Editing a minibinder against Protein ROT1

A tryptophan on a helix near the C-terminus of Protein ROT1, from Agaricales, is the bulkiest residue in the site studied here. The site also includes strands of mixed greasy and charged character and a loop bearing a phenylalanine. Every structure and effect described was computed, with outcomes resting on how a modelled interface was rated and not on measurement.

Target sequence: MMISNLTPLAALAFATLAVAQNGVPIQYDAAHNATSIIGTWSTGNKDVKTGPDFANPSNVSFTYPPNTGESASFSGDNWYEIARFRMNSNASQPNCITAVMYWSHGTYTLNDNGSMTLTPVGDGYQQIQDPCAPISNFFENINVTELITQWRIFMDPTFGPKLHLWRFDGTPVAPMFQISTTPIMLPTTKLRNTTAASAGTGSTRKRSLTKRSNAGVEEAVVGRWTVLSLGASVAFAVASSVL

Starting binder: DEKEAEARKLQEQIIATDDEEERQKLRVEFYRALIDLADDGDEEAKDALAQAFAQLDPSNPEQLRLLINYMKRQRQQ

Backbone model:
Amino acid sequence: MMISNLTPLAALAFATLAVAQNGVPIQYDAAHNATSIIGTWSTGNKDVKTGPDFANPSNVSFTYPPNTGESASFSGDNWYEIARFRMNSNASQPNCITAVMYWSHGTYTLNDNGSMTLTPVGDGYQQIQDPCAPISNFFENINVTELITQWRIFMDPTFGPKLHLWRFDGTPVAPMFQISTTPIMLPTTKLRNTTAASAGTGSTRKRSLTKRSNAGVEEAVVGRWTVLSLGASVAFAVASSVL
Amino acid sequence: DEKEAEARKLQEQIIATDDEEERQKLRVEFYRALIDLADDGDEEAKDALAQAFAQLDPSNPEQLRLLINYMKRQRQQ
Repeated sequence: MMISNLTPLAALAFATLAVAQNGVPIQYDAAHNATSIIGTWSTGNKDVKTGPDFANPSNVSFTYPPNTGESASFSGDNWYEIARFRMNSNASQPNCITAVMYWSHGTYTLNDNGSMTLTPVGDGYQQIQDPCAPISNFFENINVTELITQWRIFMDPTFGPKLHLWRFDGTPVAPMFQISTTPIMLPTTKLRNTTAASAGTGSTRKRSLTKRSNAGVEEAVVGRWTVLSLGASVAFAVASSVL
Repeated sequence: DEKEAEARKLQEQIIATDDEEERQKLRVEFYRALIDLADDGDEEAKDALAQAFAQLDPSNPEQLRLLINYMKRQRQQ
């Protein structure tokens, strides 16, 4: 046994705390374990699923699910896929249904501050349908780095793992339930050619929402127009209990 | 400056409101403010608007029209 001197560790033994805008510490739980996010997640009735049953990038087309929702898949080698289907009817003209279909994939980074960065391959696309508008079918190329400002996984005693995501503006996405522990996703490579992307997007602009720290850990770059929503709920709960 | 202050005020109001109808109105005004900043060359506003366009909400027709028109202008570059 080595009998070297008992040198006190100068290491600061405290949990790294990220601080929200209002100064309340951001609290992490075991749900921020990256290995627990792997698989396929879907909202509501689980009718929207990433993979070949939703998007066909080579044809720039979608297969419409029976119900609206969102789905996300995450692989162990840091690939993501996102599928979104939203719609709304016009109460004045109930035959006029606006539908929005979205697909994107690329790499994801789980950041130390509890956020997640989705860096696209750049072959994504979105379809907007409005049968009562002058332009009733509209496709846009999607090459957008997305910041998920917070992610958390809860174990629901009835429904199992439940993933919560917060959008860049701090608003929540509907809860997602795990539908597979093996990710159901399209091949993790470029799946279509796009010509020029729309202005303000694309792989040729600086779009990193992360930067490497001195310890080599990726950290989110918080823009002025993003919202970290952590910590504020704790402050409100304390204030309410005092009343 | 004044444009940034307006956008921040709207952002704070969106976070604070519990009324979804009011939140939707505030989002439209927030995106208008971001478009003004983006037209002045604010890259962070451009990034925020691109993310909003990736998450279009058809339940808010004014927001939908606003973001589509903005993105059409970006394609003309």

Below, residues numbered up to 77 belong to the four-helix binder and higher numbers to the target. In the starting model, helices 1 and 2 packed against the target's Trp225, helix 3 met Phe168, and the following loop and helix 4 lay against the strands. Each variant was made from the running best and compared with it.

The first variant combined Ala48Val and Ala54Trp in helix 3 with Pro58Lys in the following loop, and predicted affinity was much lower. Ala54 had fitted against the target's Tyr102 and Val144, its backbone hydrogen-bonded to Arg84, while Pro58 had rested on Arg86, Met87, Thr98 and Val100. The binder now docked differently, with Trp54 on Ile128 and Lys58 hardly engaged, although Val48 still met Phe168. These close fits may not accommodate long side chains.

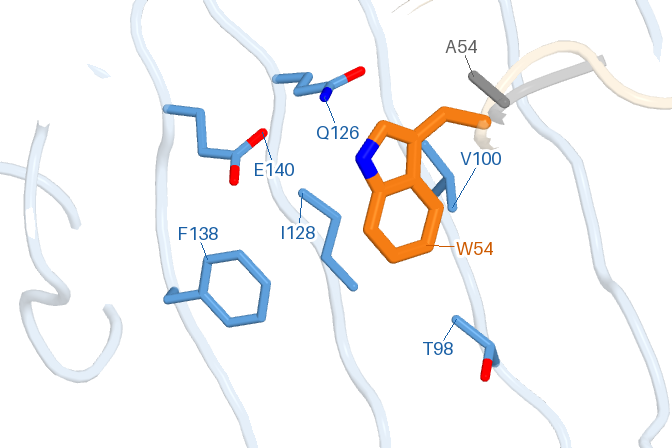
Ala54Trp near target Val100, Ile128 and Phe138, with the old binder laid onto the new pose, the old side chain gray, the new one orange and target residues blue. Here and below, any dashes link polar atoms that lie close in one sampled model; only those that persist from model to model count as bonds in the text.

Asp47His and Ala54Pro in helix 3, together with Arg75Leu in helix 4, were predicted to be strongly deleterious. No reliable pose emerged. Asp47 had only grazed the target, but proline lacks a backbone NH and can distort a helix, and leucine cannot replace Arg75's salt bridge to the target's Glu140. Either could have contributed.

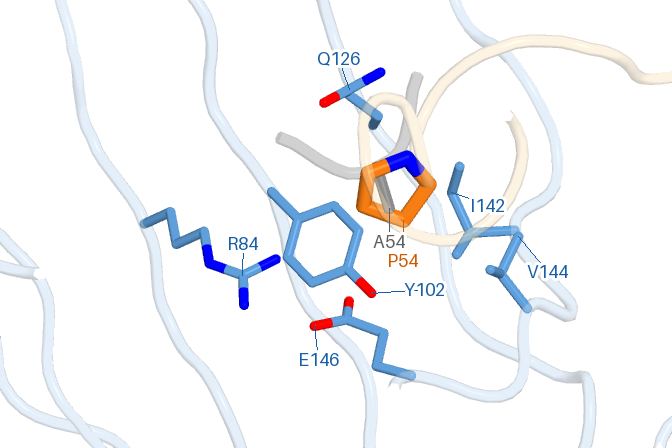
Ala54Pro laid onto the earlier pose, near target Arg84, Tyr102 and Val144.

Asp42Tyr, in the loop before helix 3, was predicted to be beneficial and became the running best. Asp42 had formed a salt bridge with the target's Arg224, whereas the tyrosine found no lasting partner. The pose shifted, moving the binder's Gln11 and Ile15 from Val227 to the target's Asp169 and Gly170, respectively. Any benefit therefore seems indirect.

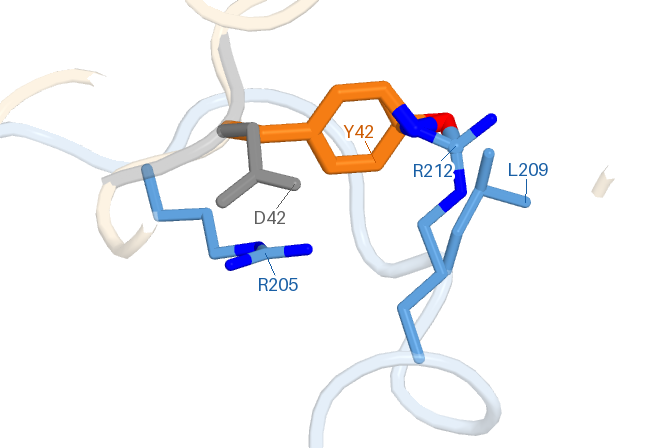
Asp42Tyr near target Arg205, Leu209 and Arg212, with the old binder laid onto the new pose.

Predicted affinity was essentially unchanged by Asp47Asn in helix 3, and the edit was not kept. The aspartate had brushed the target's Thr226, and the asparagine brushed Val144, Val221 and Val222. Charge probably mattered little at this peripheral position.

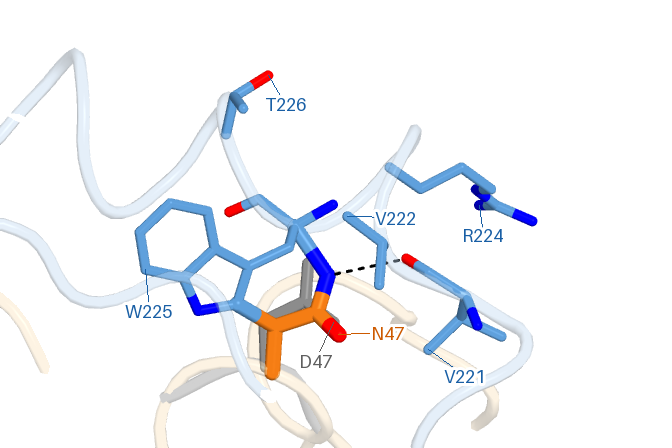
Asp47Asn near target Val221, Val222 and Thr226, with the old binder laid onto the new pose.

Gln55Glu, in the loop after helix 3, was predicted to be harmful and was dropped. Gln55 had packed against the target's Arg84 and Arg167 and hydrogen-bonded to the latter. Two arginines might seem to invite an acid, but the glutamate lost that bond and lay close to the target's Glu146, suggesting charge repulsion.

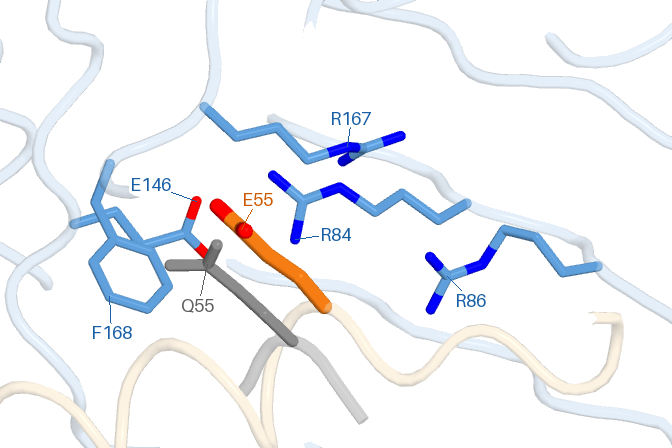
Gln55Glu among target Arg84, Glu146 and Arg167.

Met71Leu in helix 4 was predicted to destabilize the complex greatly. The methionine had no persistent target contact, while the leucine packed against Phe138 and Glu140. As the pose shifted, the binder's Gln11 and Ile15 left the target's Asp169 and Gly170, though helix 2 gained contacts nearby. This exchange does not readily explain so large a loss.

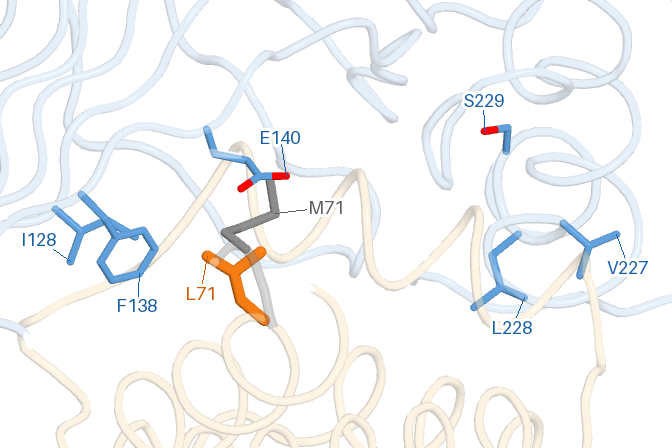
Met71Leu near target Ile128, Phe138 and Glu140.

Ala48Trp in helix 3 was predicted to be neutral, leaving the running best in place. Both side chains packed against the target's Phe168. With a shift in pose, there was apparently room for a large ring but no reward for it.

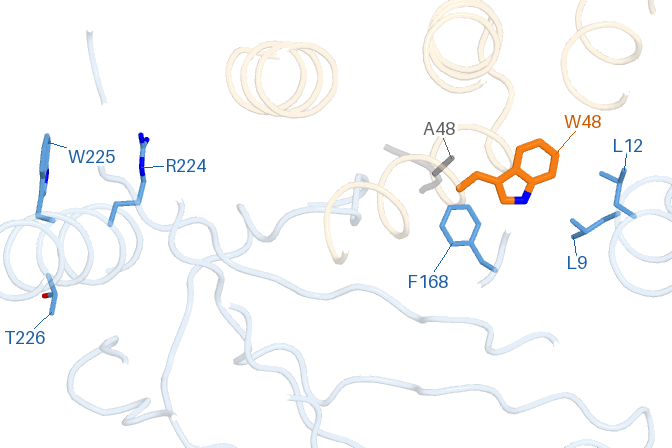
Ala48Trp near target Phe168 and Trp225.

Three helix 3 edits, Ala50Gly, Gln51Met and Phe53Tyr, together left predicted affinity about the same and were not adopted. Glycine gave up most of the packing on the target's Val144. Met51 stayed against Glu146 and Phe168 but could not keep the glutamine's hydrogen bond to the Leu147 backbone. Tyr53 gained a hydrogen bond to Glu140, so gains and losses may have cancelled.

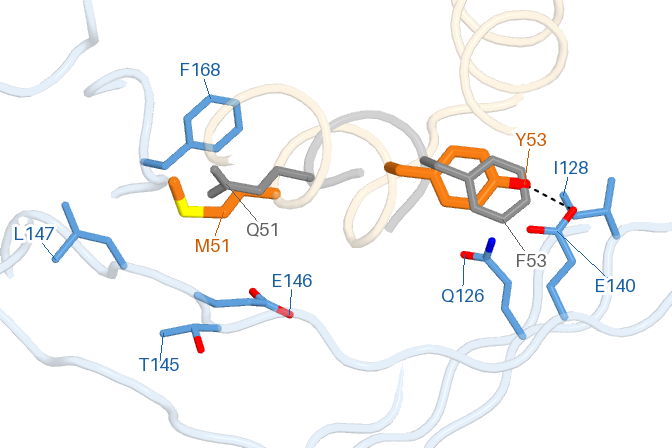
Gln51Met and Phe53Tyr near target Glu140, Glu146, Leu147 and Phe168.

With Glu43His and Ala52Met in helix 3 and Leu56Glu in the following loop, predicted affinity was far lower. Position 43 hardly met the target in either form, and Met52 remained on Phe168. Leu56 had packed against the target's Val100 and Ile128, with a backbone hydrogen bond to Arg86, and the glutamate lost all of this. A charge facing that greasy patch is the likeliest cause, though it was not tested alone.

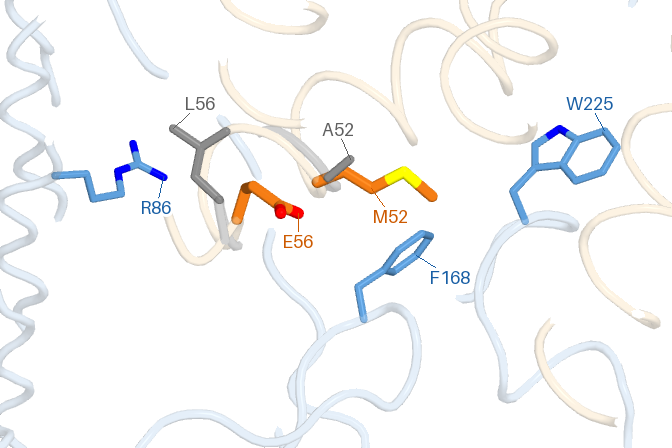
Leu56Glu and Ala52Met near target Arg86, Phe168 and Trp225, with the old binder laid onto the new pose.

Phe53Tyr in helix 3, with Leu64Met and Arg73Ile in helix 4, was predicted to stabilize the complex, and all three were carried forward. Tyr53 kept the backbone hydrogen bond to the target's Gln126 and added a bond to Glu140, a good partner for a hydroxyl. Leu64 had only skimmed Thr98, whereas the longer methionine packed against Val100. Position 73 stayed clear of the target. Helix 2 also gained packing on Phe168, Thr171 and Pro172. No single edit can take the credit.

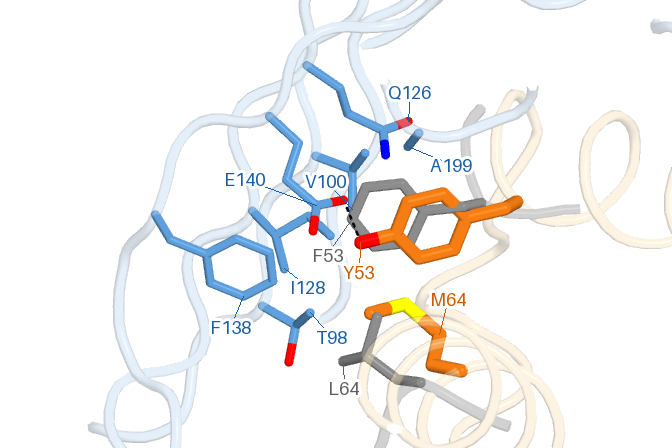
Phe53Tyr and Leu64Met near target Val100, Gln126 and Glu140.

Gln55Ser, in the loop after helix 3, was predicted to be very harmful. In the new running best, Gln55 hydrogen-bonded to the target's Glu146 and Arg167, and through its backbone to Arg86. Serine bonded only to Arg84. Taken with the glutamate result, this suggests a need for both the reach of glutamine and its neutral amide, which can donate and accept hydrogen bonds.

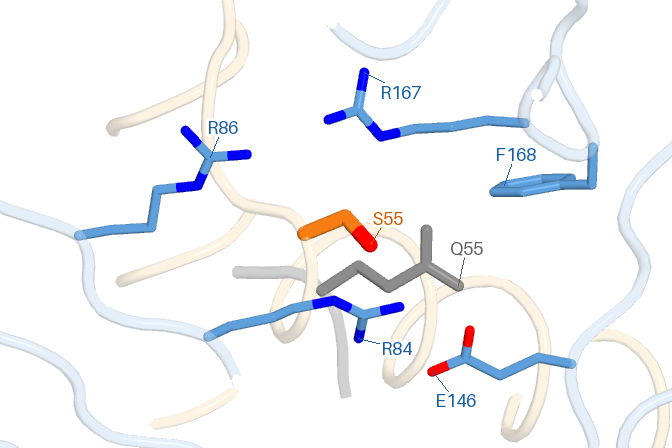
Gln55Ser among target Arg84, Arg86, Glu146 and Arg167.

Combining Tyr31His in helix 2 with Met64Leu and Arg75Glu in helix 4 gave much lower predicted affinity. Tyr31 had packed against the target's Phe168 and hydrogen-bonded to Asp169, which the smaller histidine scarcely reached. Leu64 lost Val100, and Glu75 lost the salt bridge to Glu140, which it would be expected to repel. The binder adopted another pose, and the three effects cannot be separated.

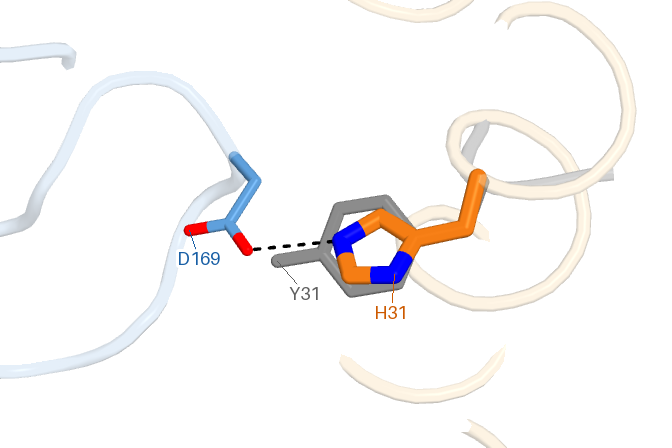
Tyr31His near target Asp169, with the old binder laid onto the new pose.

Arg27Ser in helix 2, with Glu43Trp and Asp47Tyr in helix 3, was predicted to be severely deleterious. The model could not place this binder with confidence. Arg27 had formed a salt bridge with the target's Asp169 and a hydrogen bond with Thr171, probably beyond a serine's reach. Positions 43 and 47 had made little or no contact, but their new rings may also have interfered.

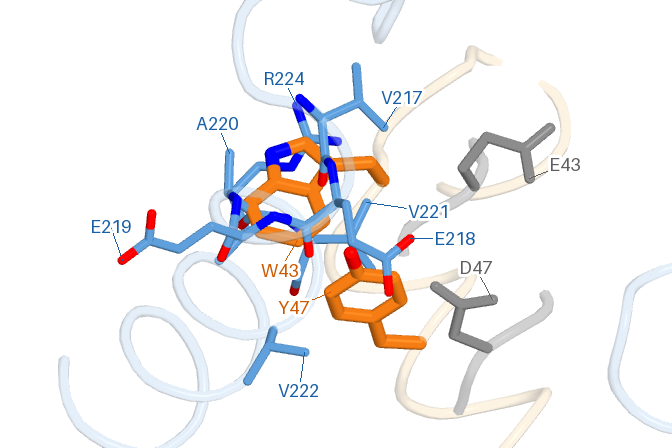
Glu43Trp and Asp47Tyr laid onto the earlier pose, near target Glu218, Val221 and Arg224.

Glu4Leu in helix 1, Ala52Pro in helix 3 and Pro58Ala in the following loop were together predicted to destabilize the complex sharply. Again there was no dependable pose. Glu4 had no steady partner by this stage. Proline could have disrupted the helix where Ala52 met the target's Phe168, and Ala58 would offer less surface and rigidity against Thr98 and Val100.

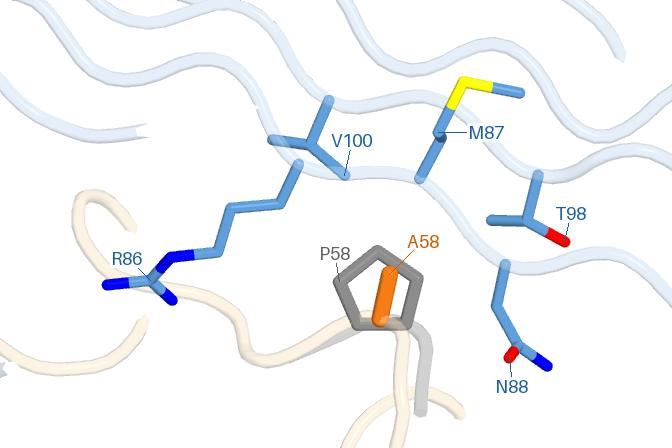
Pro58Ala laid onto the earlier pose, near target Arg86, Met87, Thr98 and Val100.

Asp39Val in helix 2 lowered predicted affinity greatly. Neither side chain held a target contact, yet the pose shifted, and the binder's Arg8, Arg23 and Phe30 lost their packing on Leu228, Pro172 and Asp169, respectively. Valine suits helices poorly and may have disturbed the binder itself, but the contacts leave the cause open.

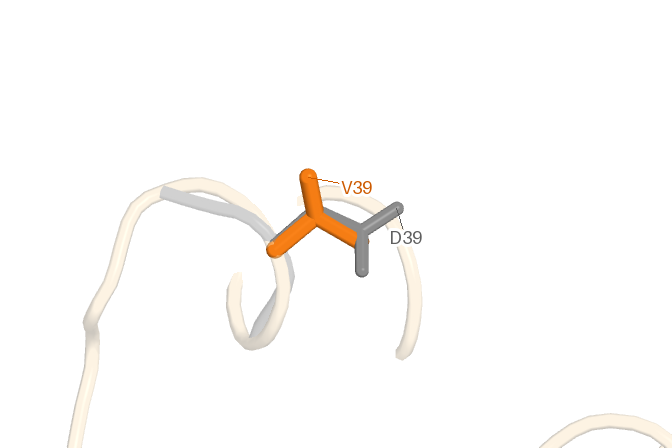
Asp39Val with the old binder laid onto the new pose and no target residue close enough to draw.

The best design overall carried Asp42Tyr, Phe53Tyr, Leu64Met and Arg73Ile. Its modelled interface was confident, and its predicted affinity was higher than that of the start.

Final binder: DEKEAEARKLQEQIIATDDEEERQKLRVEFYRALIDLADDGYEEAKDALAQAYAQLDPSNPEQMRLLINYMKIQRQQ

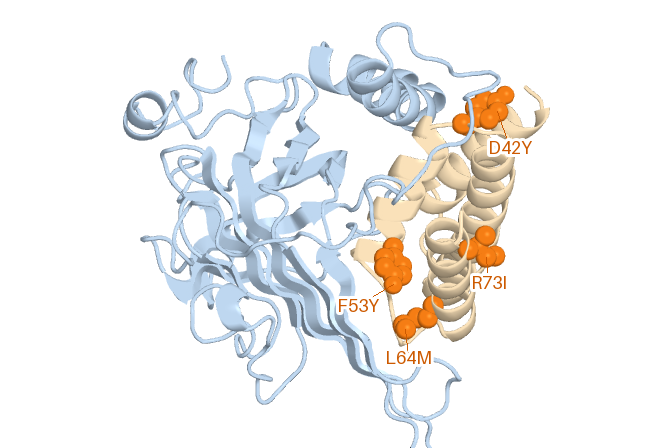
The final complex, with the target pale blue, the binder pale orange and side chains that differ from the start as orange spheres.

Against this target, the predictions favor a neutral amide at binder position 55, bridging the target's Glu146 and Arg167. Mostly from combined edits, they also favor a small Ala54 against Tyr102 and Val144, and nonpolar Leu56, Pro58 and Met64 around Val100. The target's acids were paired with hydrogen-bond donors and positive charges, Glu140 with Tyr53 and Arg75, and Asp169 with Tyr31 and Arg27. Nonpolar Phe30, Leu34 and Leu37 covered Trp225 in the model but were never varied.

The predictions argue against acids at 55, 56 or 75, a shortened side chain at 55, prolines within helix 3 and bulk at 54, while bulk at 48 appears harmless. They also favor Tyr42, Met71 and Asp39, none of which steadily touched the target, so a position away from the interface should not be assumed free to change.